User: Which surface of the molybdopterin synthase sulfur carrier subunit does this antibody Fv cover?

Target: MTILLFGITKDIIGSATLKLNTSDEKELQIRTVGELKNYLGEHYPKLNTLSSLAVAVNSTFAENESLVNEKDEIALIPPVSGG

Starting Fv: VH: EVQLVESGGGLVQPGGSLRLSCAASGFTFNGFLINWVRQAPGKGLEWVGEILVFGGYVTTHYAESVKGRFTISRDDSKNSLYLQMNSLKTEDTAVYYCAREPIFRSWLLSGDGRIKPWGQGTTVTVSS VL: DIVMTQTPLSLSVTPGQPASISCKSSQSLDPDDGPTLLNWVLQKPGQSPQRLIYEVSNRASGVPDRFSGSGSGTDFTLKISRVEAEDVGVYYCMQENVTTTFGQGTKLEIK

Predicted complex (target, then binder):
């Protein structure tokens, strides 16, 4: 699963992309956007300080209940920096 | 038919301000990362910053050399982006380009050779 | 910022002969996870720059297959298997991680 990062999320995560191995022995069970957000917030706590974090899956905005698959293109879209 | 056109360049004194425009034709900005890149006289390319426009969401990111002085914004009614440049320095003298990149690889694979258009540039001269 | 260093800065090539341009970064461009965002850009005489290669080795749409990219870590290479007159211009490597930075450019000329 490859995640495209923009704006401040690049600074927080330290890259323009992040690849998650969702099929490995680490029991990484990310099936929804909500589960993805929770996982990312646990590993990158500064993401939790953002006023919003939109997620797009395959070019379409997704709700927390939306499913995600290993081959999906996922984008994190943070708010415009408030100042 | 896909084009980006930069405008608004000119001569300005150090400490002054100038607003550049990047007008799009043949596409809208949604789903694209737009970069501002500059080229000082006789020098190579230097990235200035980027703006992502997607589904009404906007996010920006800037080079350290311009952060706090330059701001990228958009006007959807004119299908245009702006680079507001404040506190200009002589080091900001350059030709300024805007350049489009799709954020999804599916766009790259389905597009033609113009999937990554650059504009013709607009010249900014910061001099006393 | 990540410094990108190109060699050579100038290259004169007989048509039909190969060309090779090196790009070295001040730190690894390989992320812990995900693709390496190393690109090659060409600025032909009197034209705006255009992207040739993205993610180290993928040709942009419409780029001839005589152009190839390779490398990892801090060392990257652009190769042109057979240089043609239309290939003249300045070639830049470019990284797109947290920020974007360019190499100094390599001017390709035909002799």

Model: VH covers a largely hydrophobic patch around the target's F6, F61 and I77, along with its charged K10, D11 and E73. VL lies mainly along the target's G14 to K19. Every structure and outcome here comes from computation, with no measured affinity behind it.

Binder residues carry VH or VL, and unprefixed residues are the target's. Numbering is sequential along each chain. Each candidate is compared with the parent, the best design so far.

User: What does VH S106->R do?

Model: It comes out behind in the prediction. In the parent, this CDR-H3 serine hydrogen-bonds to E73. Arginine might seem a natural partner for glutamate, but the candidate cannot be placed reliably, so its contacts offer no explanation.

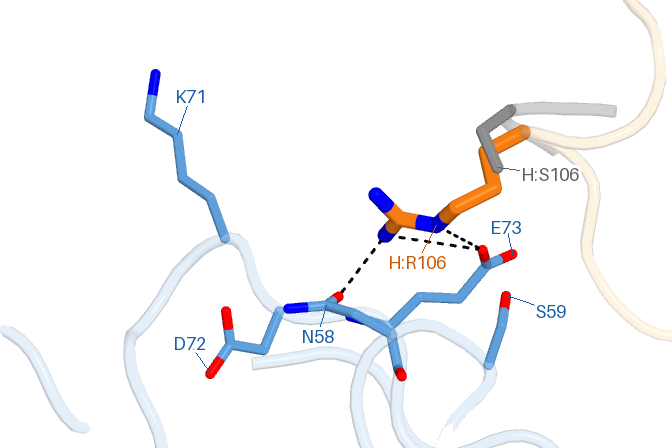
VH S106->R near N58, S59 and E73, with the old side chain gray, the new one orange and target residues blue. Only one of the repeated predictions is pictured each time, with dashes for its possible hydrogen bonds; the discussion ignores those that don't recur across predictions.

User: And VH I103->A, in the same loop?

Model: The modelled interface improves, making this the new parent. Alanine rests against F6 as isoleucine does, while VL P35 loses its contact with T17. A smaller side chain may fit more easily beside the aromatic ring, though the contacts do not establish that.

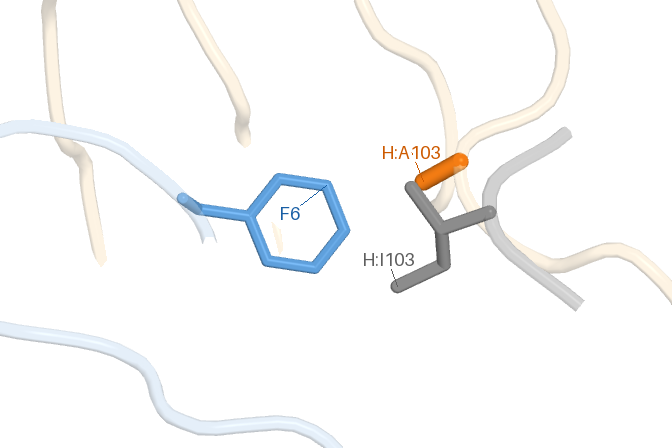
VH I103->A beside F6.

User: What about VH F54->T with VL D32->Y and VL D33->Q?

Model: This candidate is expected to be a far weaker binder. In the parent, VH F54 of CDR-H2 lies against S59, F61 and I77, while in CDR-L1, VL D33 meets K19 and VL D32 grazes it. The new arrangement is too uncertain to read. Losing aromatic packing or negative charge near the lysine could hurt, but no substitution is isolated.

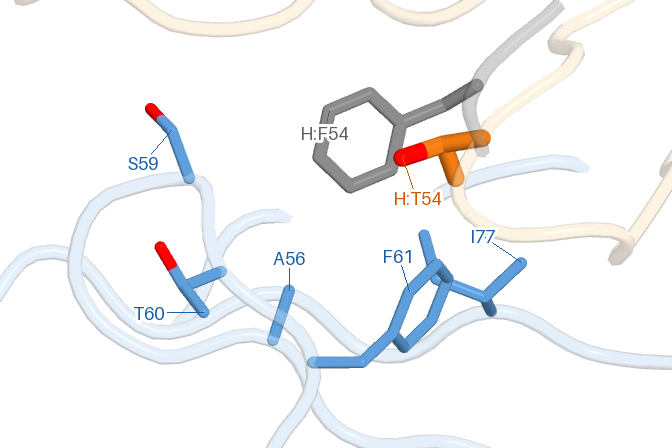
VH F54->T among S59, F61 and I77.

User: How does VL V98->E fare?

Model: It underperforms in silico. The CDR-L3 valine sits against K10, G14 and S15, and its backbone hydrogen-bonds to K10. Glutamate only skims these residues and forms no salt bridge, suggesting that compact packing matters more here than complementary charge.

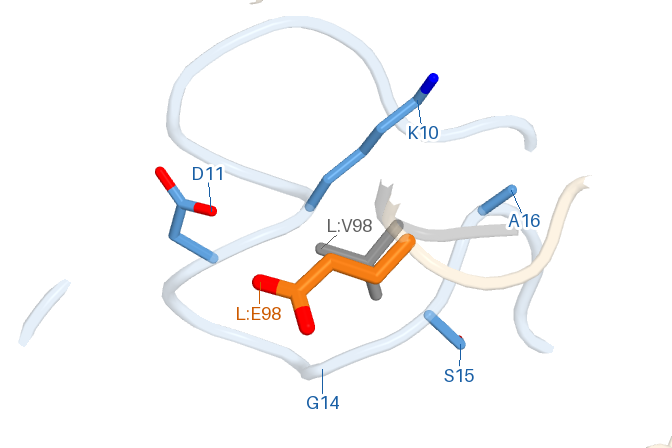
VL V98->E near K10, G14 and S15.

User: Suppose VH K116->T, VL D32->E and VL P35->L come together?

Model: They are predicted to stabilize the complex, and all three carry forward. Where proline has no steady contact, VL L35 packs against T17 and hydrogen-bonds to it through the backbone. Elsewhere, VH T59 gains a hydrogen bond to the P78 backbone, and VH W107 meets S59. Neither VH T116 nor VL E32 touches the target consistently. Replacing proline frees a backbone amide and may help, but the credit belongs to the group.

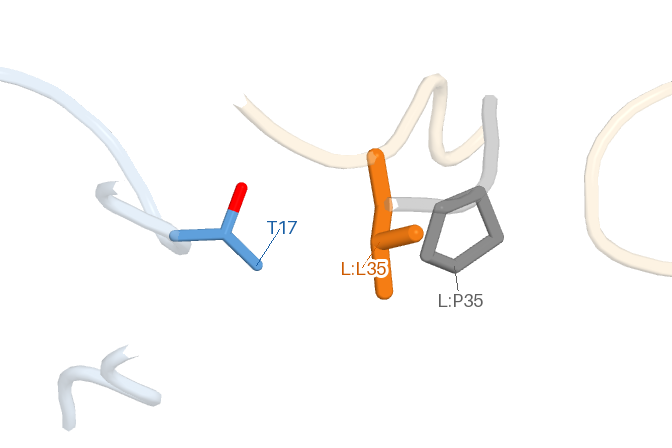
VL P35->L beside T17.

User: What happens next door, with VL G34->T?

Model: It comes out ahead in the prediction and becomes the parent. Glycine brushes T17 and K19, and threonine adds only a faint touch on S15, while VH T59 loses its hydrogen bond to P78. These contacts do not explain the gain; threonine may restrict the loop's flexibility.

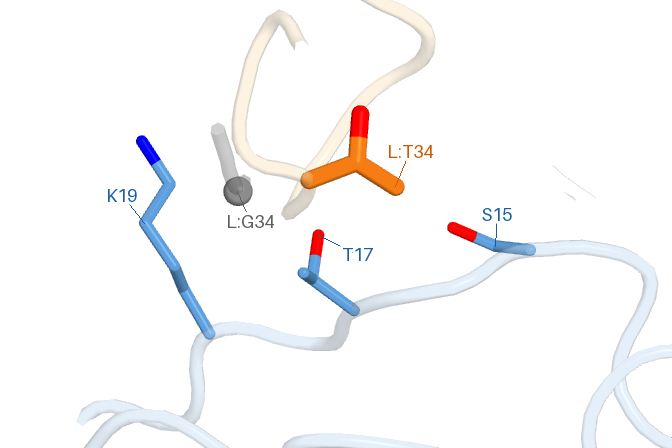
VL G34->T near S15, T17 and K19.

User: And VL D33->N?

Model: The prediction is essentially unchanged, so the parent stays. Both residues form a backbone-to-backbone hydrogen bond with K19, which suggests the side chain's charge is dispensable here. The bond from VH T59 to P78 returns without evident benefit.

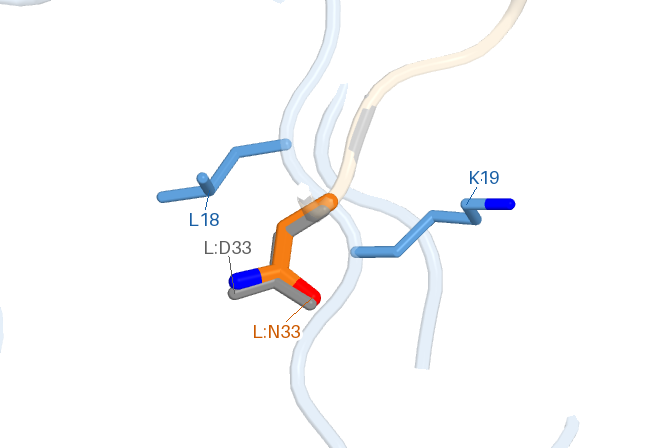
VL D33->N beside L18 and K19.

User: What does VH S106->R do in the current parent?

Model: The modelled interface deteriorates. Serine hydrogen-bonds to E73 through both backbone and side chain. Arginine keeps the backbone bond and lies against E73 and N58, but its side chain bonds to N58 instead. Packing is also lost between VH A103 and F6, and between VL N97 and S15. The short hydroxyl side chain seems better matched to E73, and serine stays.

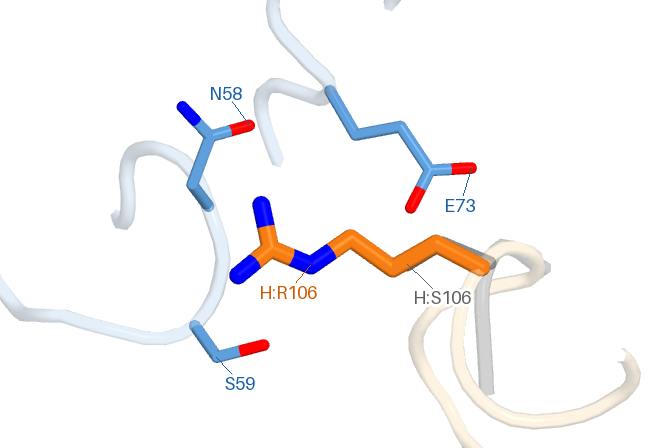
VH S106->R with N58, S59 and E73.

User: How about VL L35->N?

Model: It comes out level in silico, and leucine is retained. Asparagine preserves the backbone bond and packing with T17, trading packing against K19 for a hydrogen bond. VH T59 also picks up contacts with I77 and P78. Apparently VL position 35 need not be hydrophobic.

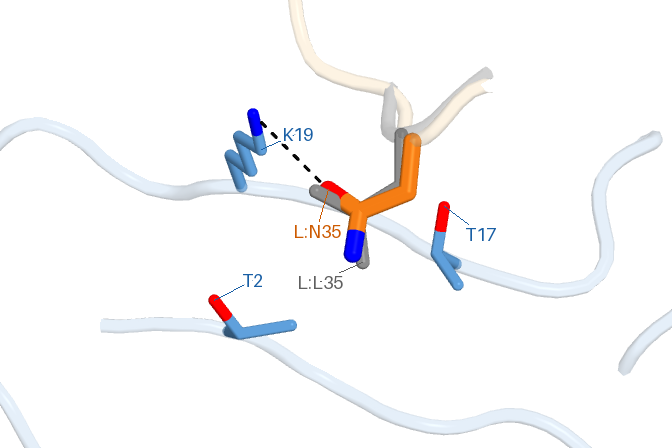
VL L35->N near T2, T17 and K19.

User: And VL E96->V, in CDR-L3?

Model: The prediction hardly moves, leaving the parent in place. Either side chain only grazes A16, which may be why such different chemistry is tolerated. VH S106 loses its backbone bond to E73 at no clear cost.

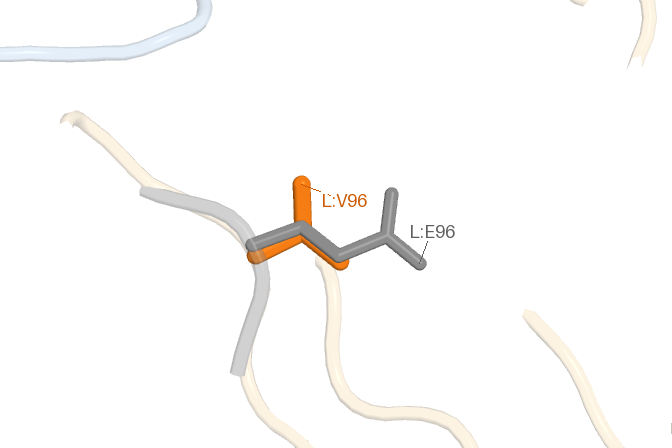
VL E96->V, with no target residue close enough to draw.

User: What comes of combining VH A103->L, VL T34->G and VL L35->D?

Model: The combination is predicted to destabilize the complex severely. VH L103 still meets F6, VL G34 brushes T17 and K19, and VL D35 keeps the backbone bond to T17 while exchanging packing for a salt bridge with K19. However, VH F104 loses A56, VL N97 its hydrogen bond to S15, and VL V98 its packing there. Restoring bulk at VH 103 and glycine at VL 34 may undo earlier gains, although the effects cannot be separated.

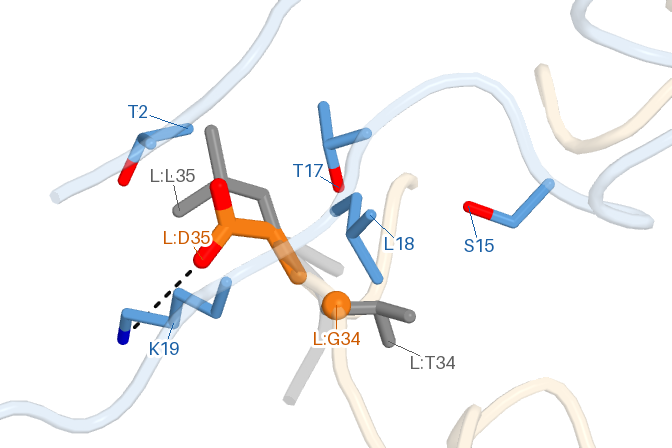
VL L35->D and VL T34->G near S15, T17 and K19.

User: What about VH T59->L, VL L35->R and VL L37->V?

Model: A weaker binder is expected. VH L59 extends its packing from P78 to F6 and I77, but VL R35 gives up the backbone bond and packing with T17, and VL V37 loses a light touch on A16 and T17. VH L52 also parts from I77, among other shifts. Loosening CDR-L1, perhaps by putting positive charge near K19, may outweigh the added packing, but no single substitution can be blamed.

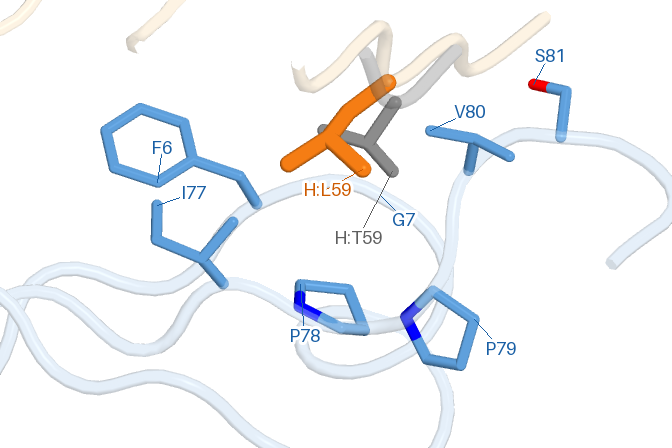
VH T59->L among F6, I77 and P78.

User: Does VH V58->M change anything?

Model: It performs about like the parent in silico and is not kept. Methionine settles against V80, which valine only brushes, and VH T59 gains contact with F6. Extra packing at this spot seems to add little.

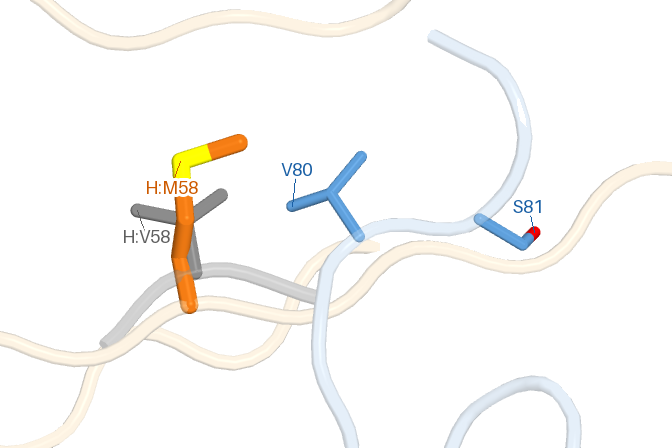
VH V58->M beside V80 and S81.

User: And VH Y57->Q, VH V58->Y and VH R105->Y together?

Model: They fall far behind in the prediction. VH Q57 keeps F61 but lacks tyrosine's contact with A54, while VH Y58 rests on V80. VH Y105 lies against N58 and E73 without the parent's backbone bond to E73. Nearby, VH F104 trades A56 and S59 for L4, and VH A103 leaves F6. CDR-H3 may be unseated, though which substitution is responsible remains open.

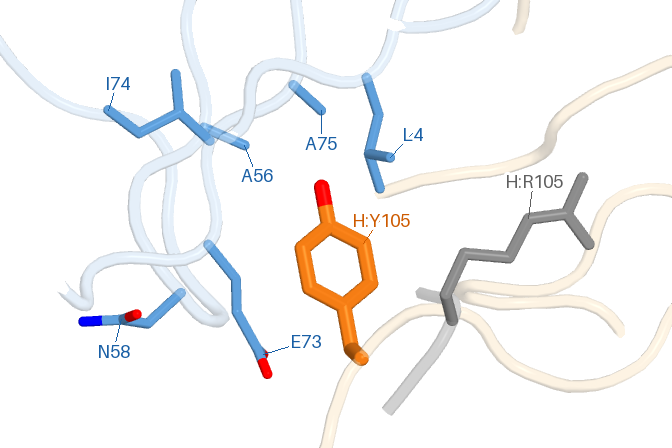
VH R105->Y near N58 and E73, with the old binder laid onto the new pose.

User: What does VH F104->S do alone?

Model: The modelled interface deteriorates sharply. Phenylalanine spans A56, S59, E73 and A75, whereas serine merely grazes L4. VH R105 loses its backbone bond to E73 and ends up near the like-charged K10, and VH L52 and VH A103 lose I77 and F6, respectively. New contacts from VH T59 and VH H61 do not compensate. The ring probably anchors the surrounding loop.

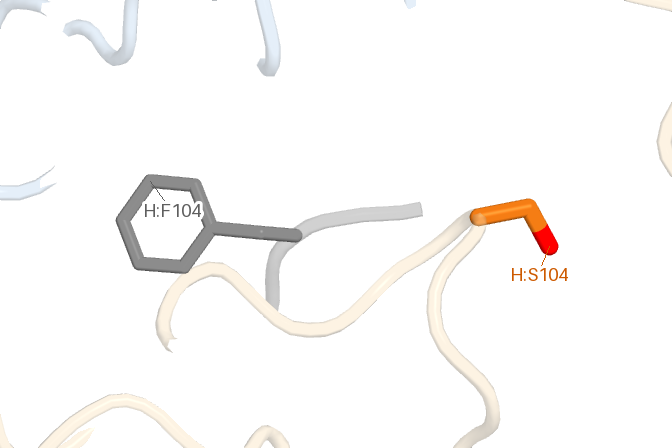
VH F104->S, with the old binder laid onto the new pose and no target residue close enough to draw.

User: How does VL N97->Y fare?

Model: Predicted binding is about the same, so asparagine stays. Tyrosine gives up the hydrogen bond to S15 but still packs there, and it bonds to the A16 backbone through its own. VL V98 loses D11, while VH T59 gains F6. The side-chain bond to S15 appears replaceable.

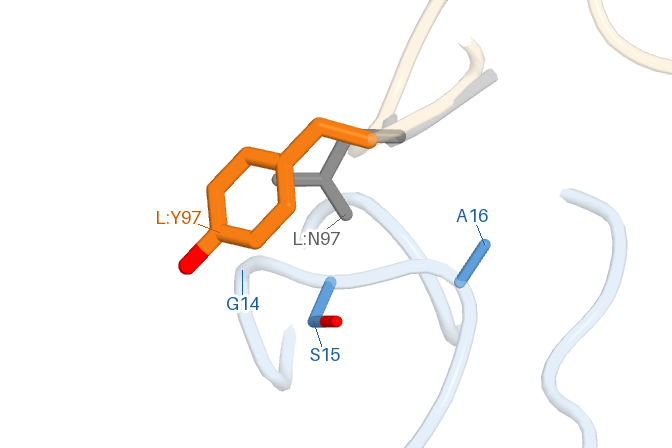
VL N97->Y beside G14, S15 and A16.

User: Which design is best overall, and what does this target want from a binder?

Model: The best carries VH I103->A and VH K116->T with VL D32->E, VL G34->T and VL P35->L. It far outperforms the starting Fv in silico, and its interface is predicted with moderate confidence.

Final Fv: VH: EVQLVESGGGLVQPGGSLRLSCAASGFTFNGFLINWVRQAPGKGLEWVGEILVFGGYVTTHYAESVKGRFTISRDDSKNSLYLQMNSLKTEDTAVYYCAREPAFRSWLLSGDGRITPWGQGTTVTVSS VL: DIVMTQTPLSLSVTPGQPASISCKSSQSLDPEDTLTLLNWVLQKPGQSPQRLIYEVSNRASGVPDRFSGSGSGTDFTLKISRVEAEDVGVYYCMQENVTTTFGQGTKLEIK

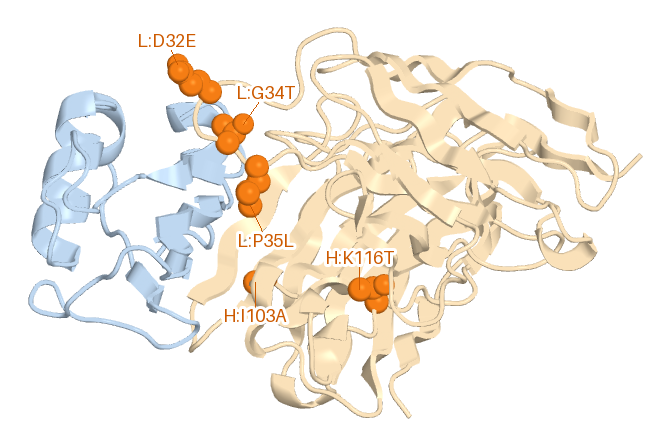
The final complex, with the target pale blue, the binder pale orange and side chains that differ from the start as orange spheres.

The predictions favor an aromatic and hydrophobic core. VH F104 over A56 and A75 has the clearest support. VH F54 and VH Y57 cover F61, though each is replaced only in combination, and VH L33, VH L52 and a small alanine at VH 103 meet F6.

Around that core, the models favor serine at VH 106 for E73 and compact valine at VL 98 against K10. The salt bridge from VH E50 to K10 and the hydrogen bond from VH H61 to D11 are present but untested. In CDR-L1, they prefer threonine to glycine at VL 34, and leucine or asparagine at VL 35, with backbone bonds from the loop to T17 and K19.

They argue against stripping the ring from VH 104, or adding charge simply because an opposite charge is nearby, as with arginine at VH 106 or glutamate at VL 98.